The binder covers a patch near the C-terminal end of its target, where a loop runs into a short helix and hydrophobic side chains lie among basic ones. The target is a bacterial AMP-binding enzyme C-terminal domain-containing protein, possibly just one domain of it, and the binder is a nanobody. Every structure and effect on binding here is a computed estimate, and none has been measured.

Target sequence: MIISGGENIHPVEIEDVLARHAGVKDVAVIGEPDEKWGERVVAFVVPASALTADALDQHCRASGDLANFKRPRRFVFVAAIPKTASGKILRRLLRHGQYTEVRP

Starting nanobody: QVQLQESGGGLVQAGGSLRLSCAASGSVSSIDMTGWYRQAPGKEREFVAAIISDGNTFYADSVKGRFTISRDNAKNTVYLQMNSLKPEDTAVYYCAVLLIGDDDPEYWGQGTQVTVSS

The predicted pose of the binder on its target:
Amino acid sequence: MIISGGENIHPVEIEDVLARHAGVKDVAVIGEPDEKWGERVVAFVVPASALTADALDQHCRASGDLANFKRPRRFVFVAAIPKTASGKILRRLLRHGQYTEVRP
Amino acid sequence: QVQLQESGGGLVQAGGSLRLSCAASGSVSSIDMTGWYRQAPGKEREFVAAIISDGNTFYADSVKGRFTISRDNAKNTVYLQMNSLKPEDTAVYYCAVLLIGDDDPEYWGQGTQVTVSS
């Protein structure tokens, strides 16, 4: 759970919206420290095709399923999302920089 | 429900090697990830290495190629083999575990000091 500006945000809700975009192969959402909000939403995306942060932001806005404070403030494009054998996203490893950034 | 005991720290000359151990007891079947972290004086604790339940390993860039994390399931012990040690590796090393179902580690060892002299 992410807490931003005193609001509770569940990563899966945002991940579900982002996963609907055809250019998204895989996605994980975390909170990162923010001086103003405590935490802000960051999305880590494995691209399936050419993809931009602006396209994903417009996708989130157009979906209608996310309140403004839940939309990612930053997108990071990565080669893979760290997971257990059962498929559980290891968000702590993302917080520790355990990913390879890629150009979308 | 999990207790962690680090060992294997000490004083070593630059270029030398040490092997740290993190022995786990209690509800060890619930461990999803075991990690090593370190904290030098006046600095924040930083990630070093982790091994997850499927055997995959992860390393901070500063230690890749020099450190190897491994696990002995029979002993419920995770090891950190530290080779080619440098003075900047000097720190207190902590092991920590992430349990199945948890997002944050709740169980930390007390730490073991590693000192690398030039």

Numbering is sequential along each chain, with no antibody scheme applied. Each candidate is made from the parent sequence, the best design so far, and compared with it. Its replacements are carried forward only if predicted binding improves.

Q: Characterise the predicted effect of I52F with D54W on binding to the target.

A: Unfavourable: binding is expected to suffer. In the parent sequence, these CDR2 positions rest against the target, Ile52 on its Leu90 and Asp54 on its Ala85. The candidate cannot be placed reliably. Two aromatic side chains may crowd this spot, though their effects cannot be separated.

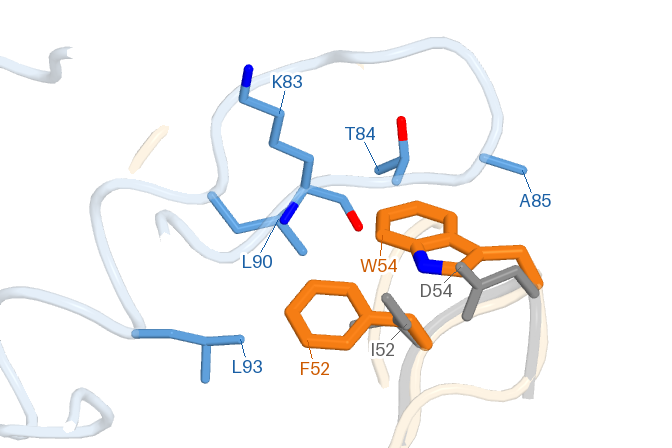
I52F and D54W are overlaid on the parent's pose near target Ala85 and Leu90, with old side chains gray, new ones orange and target residues blue. Each close-up shows one of several predicted models, with close polar atoms joined by dashes; only those that persist from model to model count as bonds in the text.

Q: What's the predicted effect of P105Y on binding?

A: Neutral. Pro105 in CDR3 lies against target Arg92, and tyrosine does the same, so either ring seems to suit the arginine. Binder Asp103 gains a salt bridge to target Lys88 without a clear overall benefit, and the parent sequence stays.

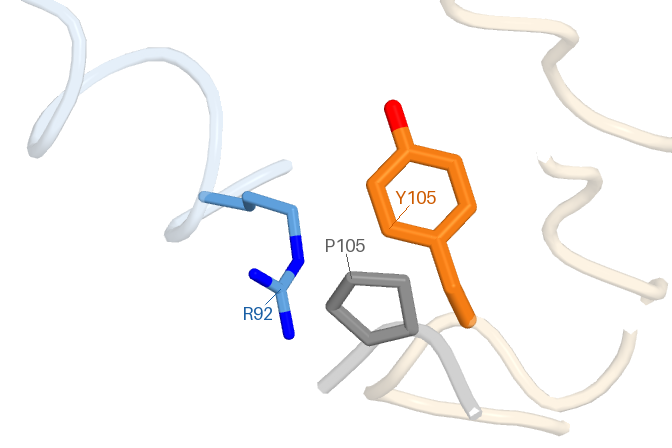
P105Y is shown beside target Arg92.

Q: What would you expect A50V with P105R to do to the strength of binding, if anything?

A: Probably weaken it. Ala50 in CDR2 only grazes target Leu93, while Pro105 meets target Arg92. No dependable binding position emerges for the candidate. Valine may need too much room, or the new arginine may be repelled by the target's.

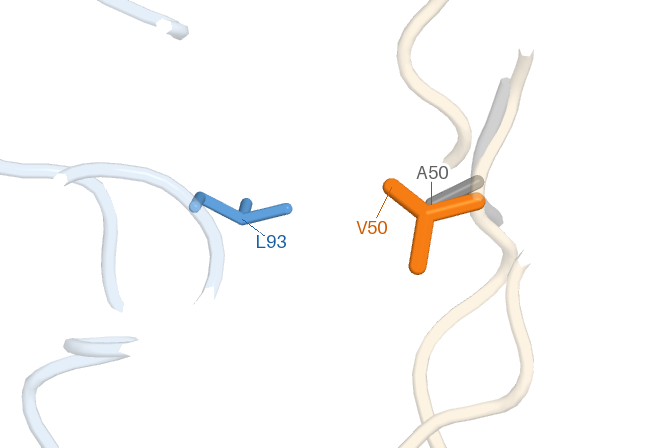
A50V is shown near target Leu93.

Q: Characterise the modelled effect of F58R with L98F.

A: Unfavourable: modelled binding suffers. Phe58 in CDR2 nestles against target Pro82, Leu93 and Gln98, whereas the binder's Leu98, in CDR3, just brushes target Leu90. The candidate's placement is uncertain. Putting a charge on a largely nonpolar patch is a plausible cause, but the added bulk at position 98 could also matter.

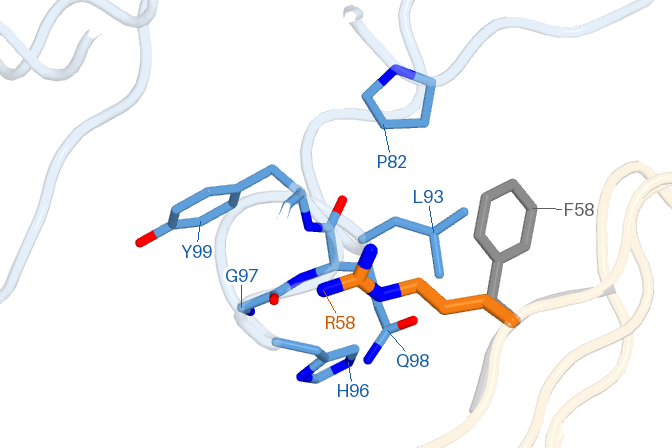
F58R is overlaid on the parent's pose near target Pro82, Leu93 and Gln98.

Q: What's the predicted effect of M33V with P105L?

A: Negative. Met33 in CDR1 reaches target Leu93, and Pro105 sits against target Arg92. Both replacements are hydrophobic, yet no trustworthy complex forms in the prediction. Valine may be too short, or losing proline may loosen CDR3.

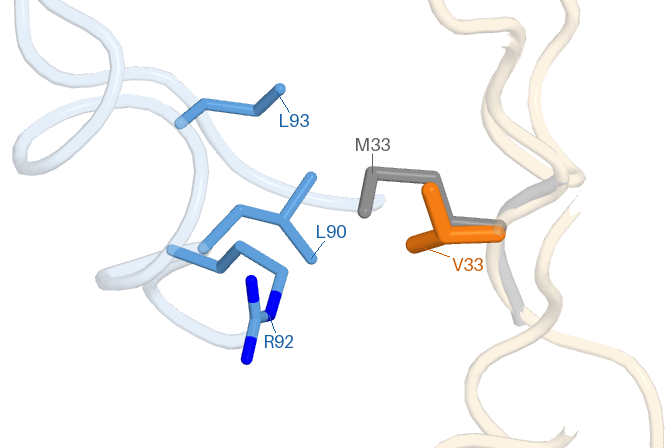
M33V is overlaid on the parent's pose near target Leu90, Arg92 and Leu93.

Q: What would you expect D32Y with D54H to do to binding strength?

A: Probably weaken it. Asp32 in CDR1 and Asp54 in CDR2 lie against target Thr84 and Ala85, respectively. With both replaced, the nanobody has no well-defined position. The rings may be too large for this target loop, although neither is tested alone.

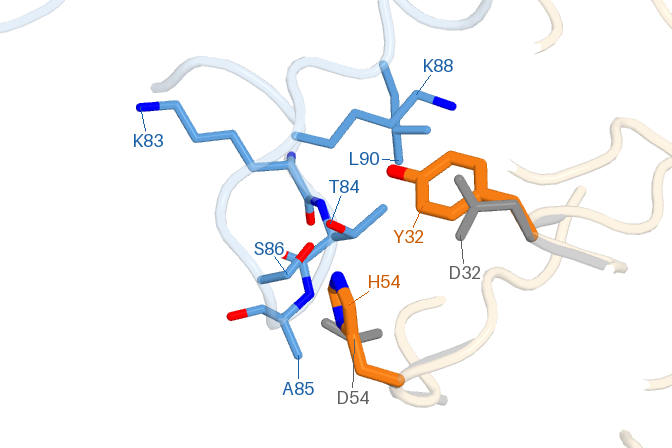
D32Y and D54H are overlaid on the parent's pose near target Thr84, Ala85 and Lys88.

Q: Characterise the predicted effect of D54V with D103E.

A: Unfavourable: binding is predicted to suffer. Asp54 contacts target Ala85, and Asp103 in CDR3 skims target Arg92 and Arg95. Valine removes a polar group, while glutamate keeps the charge on a longer arm. The candidate cannot be positioned with confidence, and the old contacts do not reveal why.

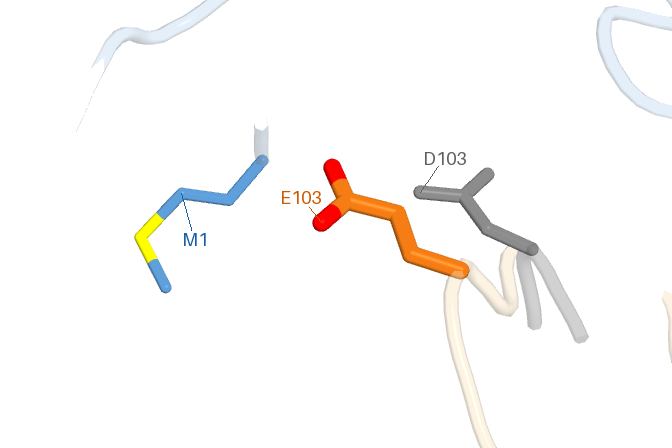
D103E is shown with target Met1.

Q: What's the computed effect of L98N with L99F on binding?

A: Negative. These CDR3 leucines make only glancing contact, Leu98 with target Leu90 and Leu99 with target Lys88, yet the candidate loses any reliable placement. One or both may help shape CDR3, which a polar or bulkier side chain could disturb.

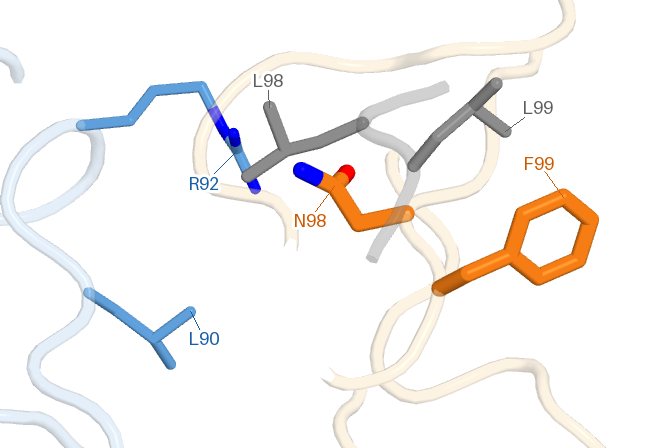
L98N and L99F are shown near target Leu90 and Arg92.

Q: What would you expect of M33Y with F58K?

A: Probably weaker binding. Binder Met33 and Phe58 both contact target Leu93, and Phe58 also covers target Pro82 and Gln98. The candidate finds no convincing fit. Lysine, like arginine earlier, may be a poor substitute for the flat nonpolar ring, though the tyrosine could share the blame.

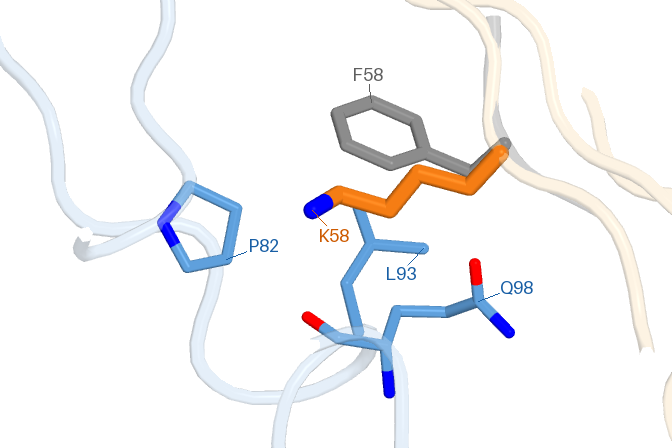
F58K is overlaid on the parent's pose near target Pro82, Leu93 and Gln98.

Q: Characterise the predicted effect of D32I.

A: Favourable: binding is expected to improve. Where binder Asp32 meets target Thr84, isoleucine leans on target Lys88, presumably along its hydrocarbon stem. CDR3's contacts shift too. Binder Glu106 now lies against target Arg92 and forms a salt bridge with it, while binder Asp104 loses its own bridge to that arginine and binder Asp102 loses a backbone hydrogen bond to Lys88. The gain could come from either region. This candidate becomes the parent sequence.

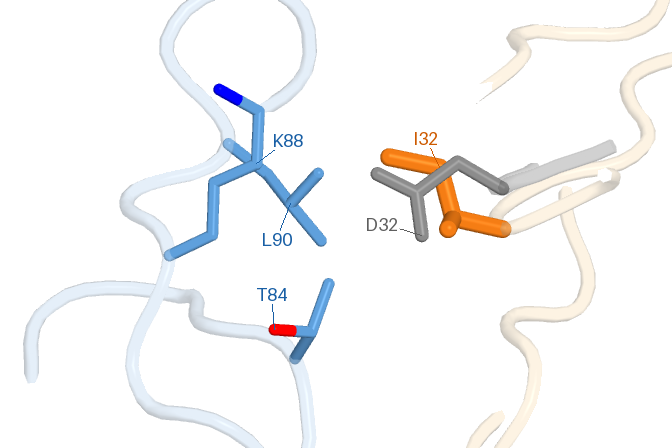
D32I is shown near target Thr84, Lys88 and Leu90.

Q: Briefly, what's the predicted effect of I32T with L98Y?

A: Strongly negative. Binder Ile32 rests on target Lys88, and binder Leu98 lightly touches target Leu90 and Arg92. The candidate has no dependable placement. Threonine offers less nonpolar surface and tyrosine demands more space, and either could be responsible.

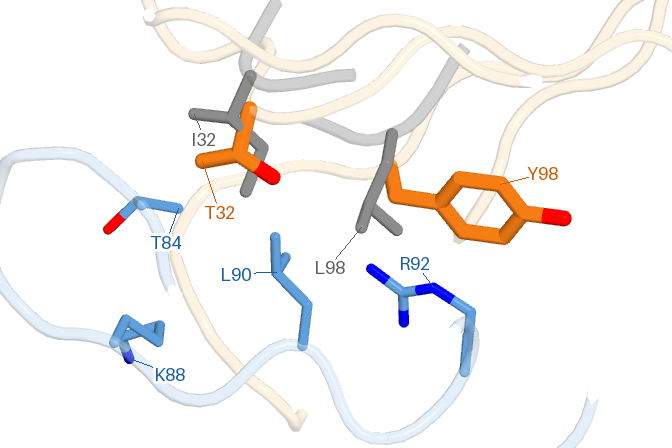
I32T and L98Y are shown near target Thr84, Lys88, Leu90 and Arg92.

Q: What would you expect L98I to do to the strength of binding, if anything?

A: Probably nothing much. Isoleucine makes firmer contact with target Arg92 than leucine does. Binder Asp103 gains salt bridges to target Lys88 and Arg91, and binder Asp102 recovers its backbone hydrogen bond, but binder Glu106 lets go of Arg92. These exchanges appear to cancel, and the parent sequence keeps its leucine.

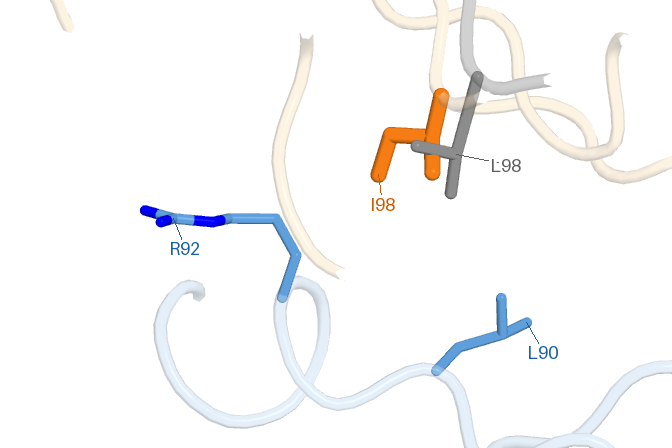
L98I is shown near target Leu90 and Arg92.

Q: Characterise the modelled effect of F58N.

A: Very unfavourable: modelled binding suffers badly. In this parent sequence, Phe58 lies over target Leu93 and Gln98. Small, polar asparagine is enough by itself to leave the complex ill-defined. This suggests that the patch needs broad nonpolar cover, which also fits the arginine and lysine candidates.

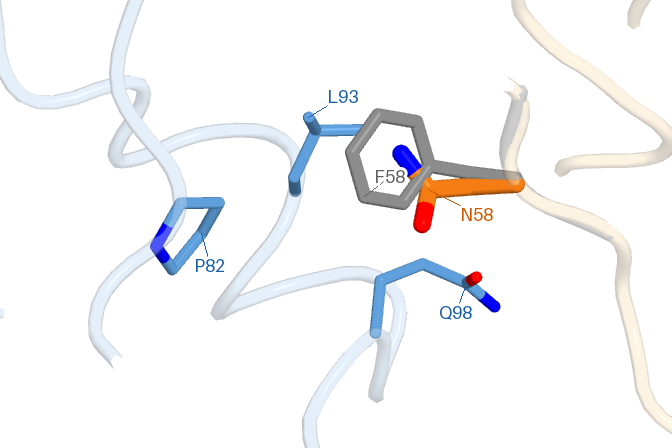
F58N is overlaid on the parent's pose near target Pro82, Leu93 and Gln98.

Q: What's the predicted effect of I52Y or two?

A: Strongly negative. Binder Ile52 fits against target Leu90, and with tyrosine there the nanobody cannot be reliably placed. Taken with the earlier candidate carrying I52F, this suggests a space that suits a compact aliphatic side chain better than an aromatic ring.

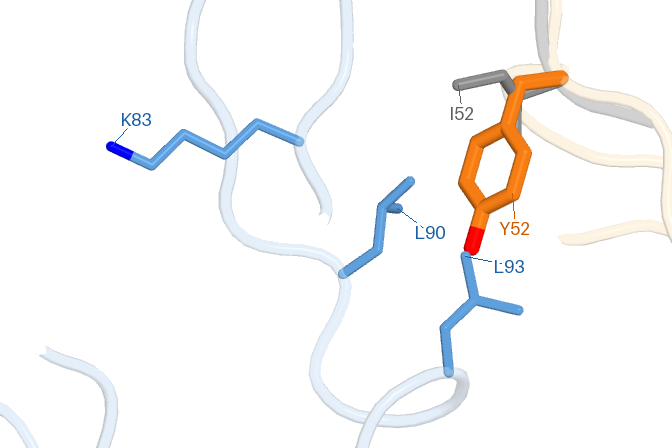
I52Y is overlaid on the parent's pose near target Lys83, Leu90 and Leu93.

Q: What would you expect S53D with D54T to do to binding strength?

A: Probably strengthen it. In the parent's CDR2, Ser53 has no lasting target contact and Asp54 only brushes target Lys83 and Ala85. Both new residues settle against target Thr84 and Ala85, and Asp53 forms a hydrogen bond to the backbone of Ala85. Short polar side chains seem to suit this loop, and the gains apparently outweigh the loss of close contact between binder Ile32 and target Lys88, and between binder Glu106 and target Arg92. The replacements share the credit and both enter the parent sequence.

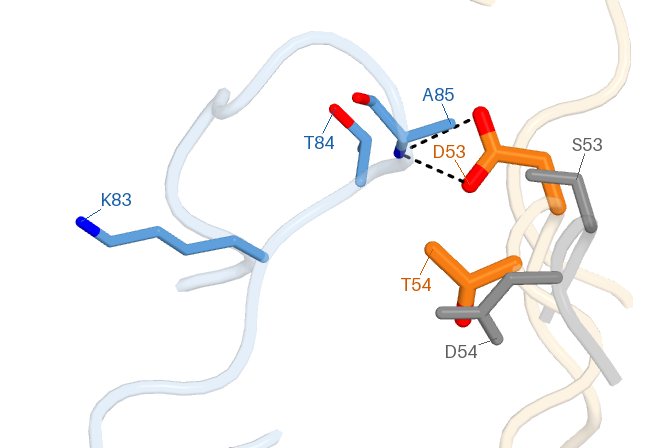
S53D and D54T are shown near target Lys83, Thr84 and Ala85.

Q: Characterise the predicted effect of I32D with L99I.

A: Favourable: predicted binding improves. Binder Ile32 now rests on target Thr84, and the restored aspartate keeps that contact while adding a salt bridge to target Lys88. Neither leucine nor isoleucine at binder position 99 touches the target steadily. Nearby, binder Ile100 closes onto target Lys88 and Leu90, and binder Met33 reaches Leu90, although framework Phe47 leaves target Leu93.

The best residue at position 32 may thus depend on its neighbours, but the salt bridge cannot be separated from a possible reshaping of CDR3 by L99I. Both replacements are carried forward.

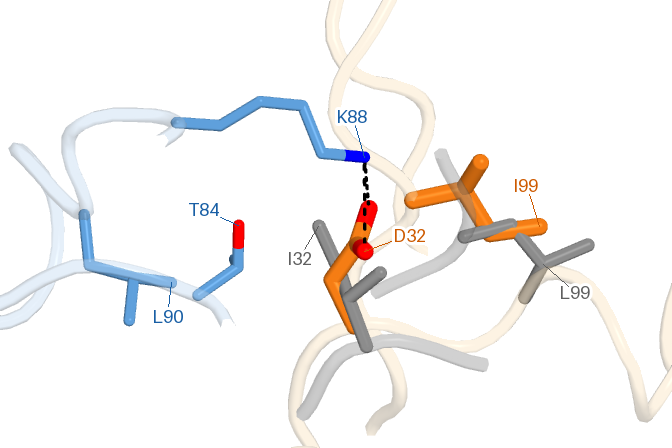
I32D and L99I are shown near target Thr84, Lys88 and Leu90.

Q: What's the computed effect of I100F on binding?

A: Negative. Ile100 in CDR3 sits against target Lys88 and Leu90, whereas phenylalanine merely grazes target Ser86. Binder Met33 also loses Leu90, though binder Phe47 regains target Leu93. The ring probably does not fit the space that isoleucine fills.

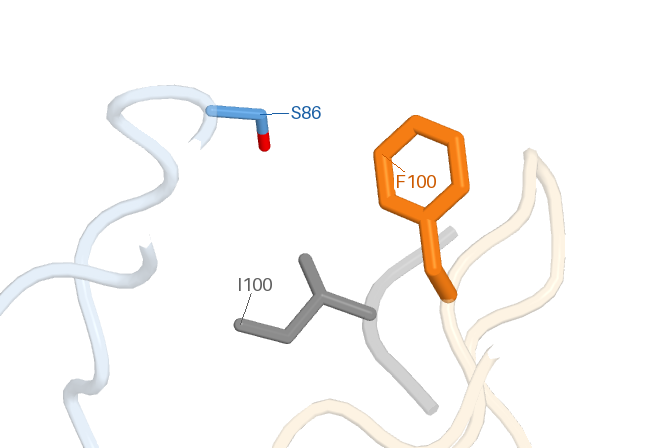
I100F is shown near target Ser86, with the parent overlaid on the candidate's pose.

Q: What would you expect D53V to do to the strength of binding, if anything?

A: Probably weaken it greatly. Binder Asp53 lies against target Thr84 and Ala85 and hydrogen-bonds to the latter's backbone. Valine is similar in size but has no side-chain oxygen to accept such a bond, and the candidate has no reliable placement. That points to polar chemistry as the need here.

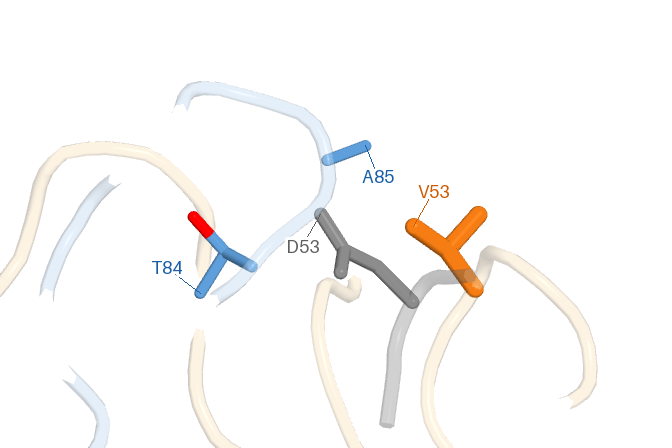
D53V is shown near target Thr84 and Ala85.

The best design overall is the candidate made with I32D and L99I. With position 32 back at aspartate, it differs from the start by S53D, D54T and L99I. Its predicted binding is far better than the starting nanobody's, and its interface is modelled with confidence.

Final nanobody: QVQLQESGGGLVQAGGSLRLSCAASGSVSSIDMTGWYRQAPGKEREFVAAIIDTGNTFYADSVKGRFTISRDNAKNTVYLQMNSLKPEDTAVYYCAVLIIGDDDPEYWGQGTQVTVSS

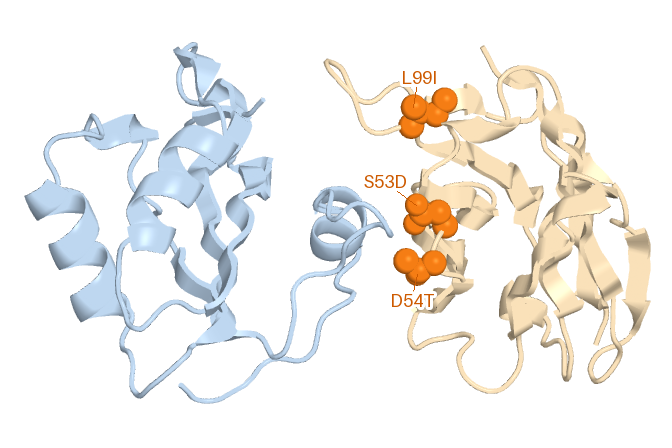
The whole final complex shows the target in pale blue and the binder in pale orange, with side chains that differ from the start as orange spheres.

The predictions favour a nonpolar centre over target Leu90 and Leu93. It is made from compact isoleucines at binder positions 52 and 100, methionine at 33, and an aromatic ring at 58 that also covers target Pro82 and Gln98. Along the target's Thr84 and Ala85, they favour short polar residues: binder Asp53 for its hydrogen bond to the target backbone, with Thr54 alongside.

Acidic side chains meet the basic rim, binder Asp32 pairing with target Lys88 and binder Glu106 with target Arg92, although new salt bridges do not always improve predicted binding. Binder Tyr37 and Phe47 lie against target His96, and the backbone of binder Tyr59 hydrogen-bonds to target Gln98, but these positions are never varied.

The clearest things to avoid, on these predictions, are aromatic rings at binder positions 52 and 100, a small polar residue at 58, and a nonpolar one at 53. Positive charge at 58 and rings at 54 also look unpromising, though they are tried only alongside other replacements.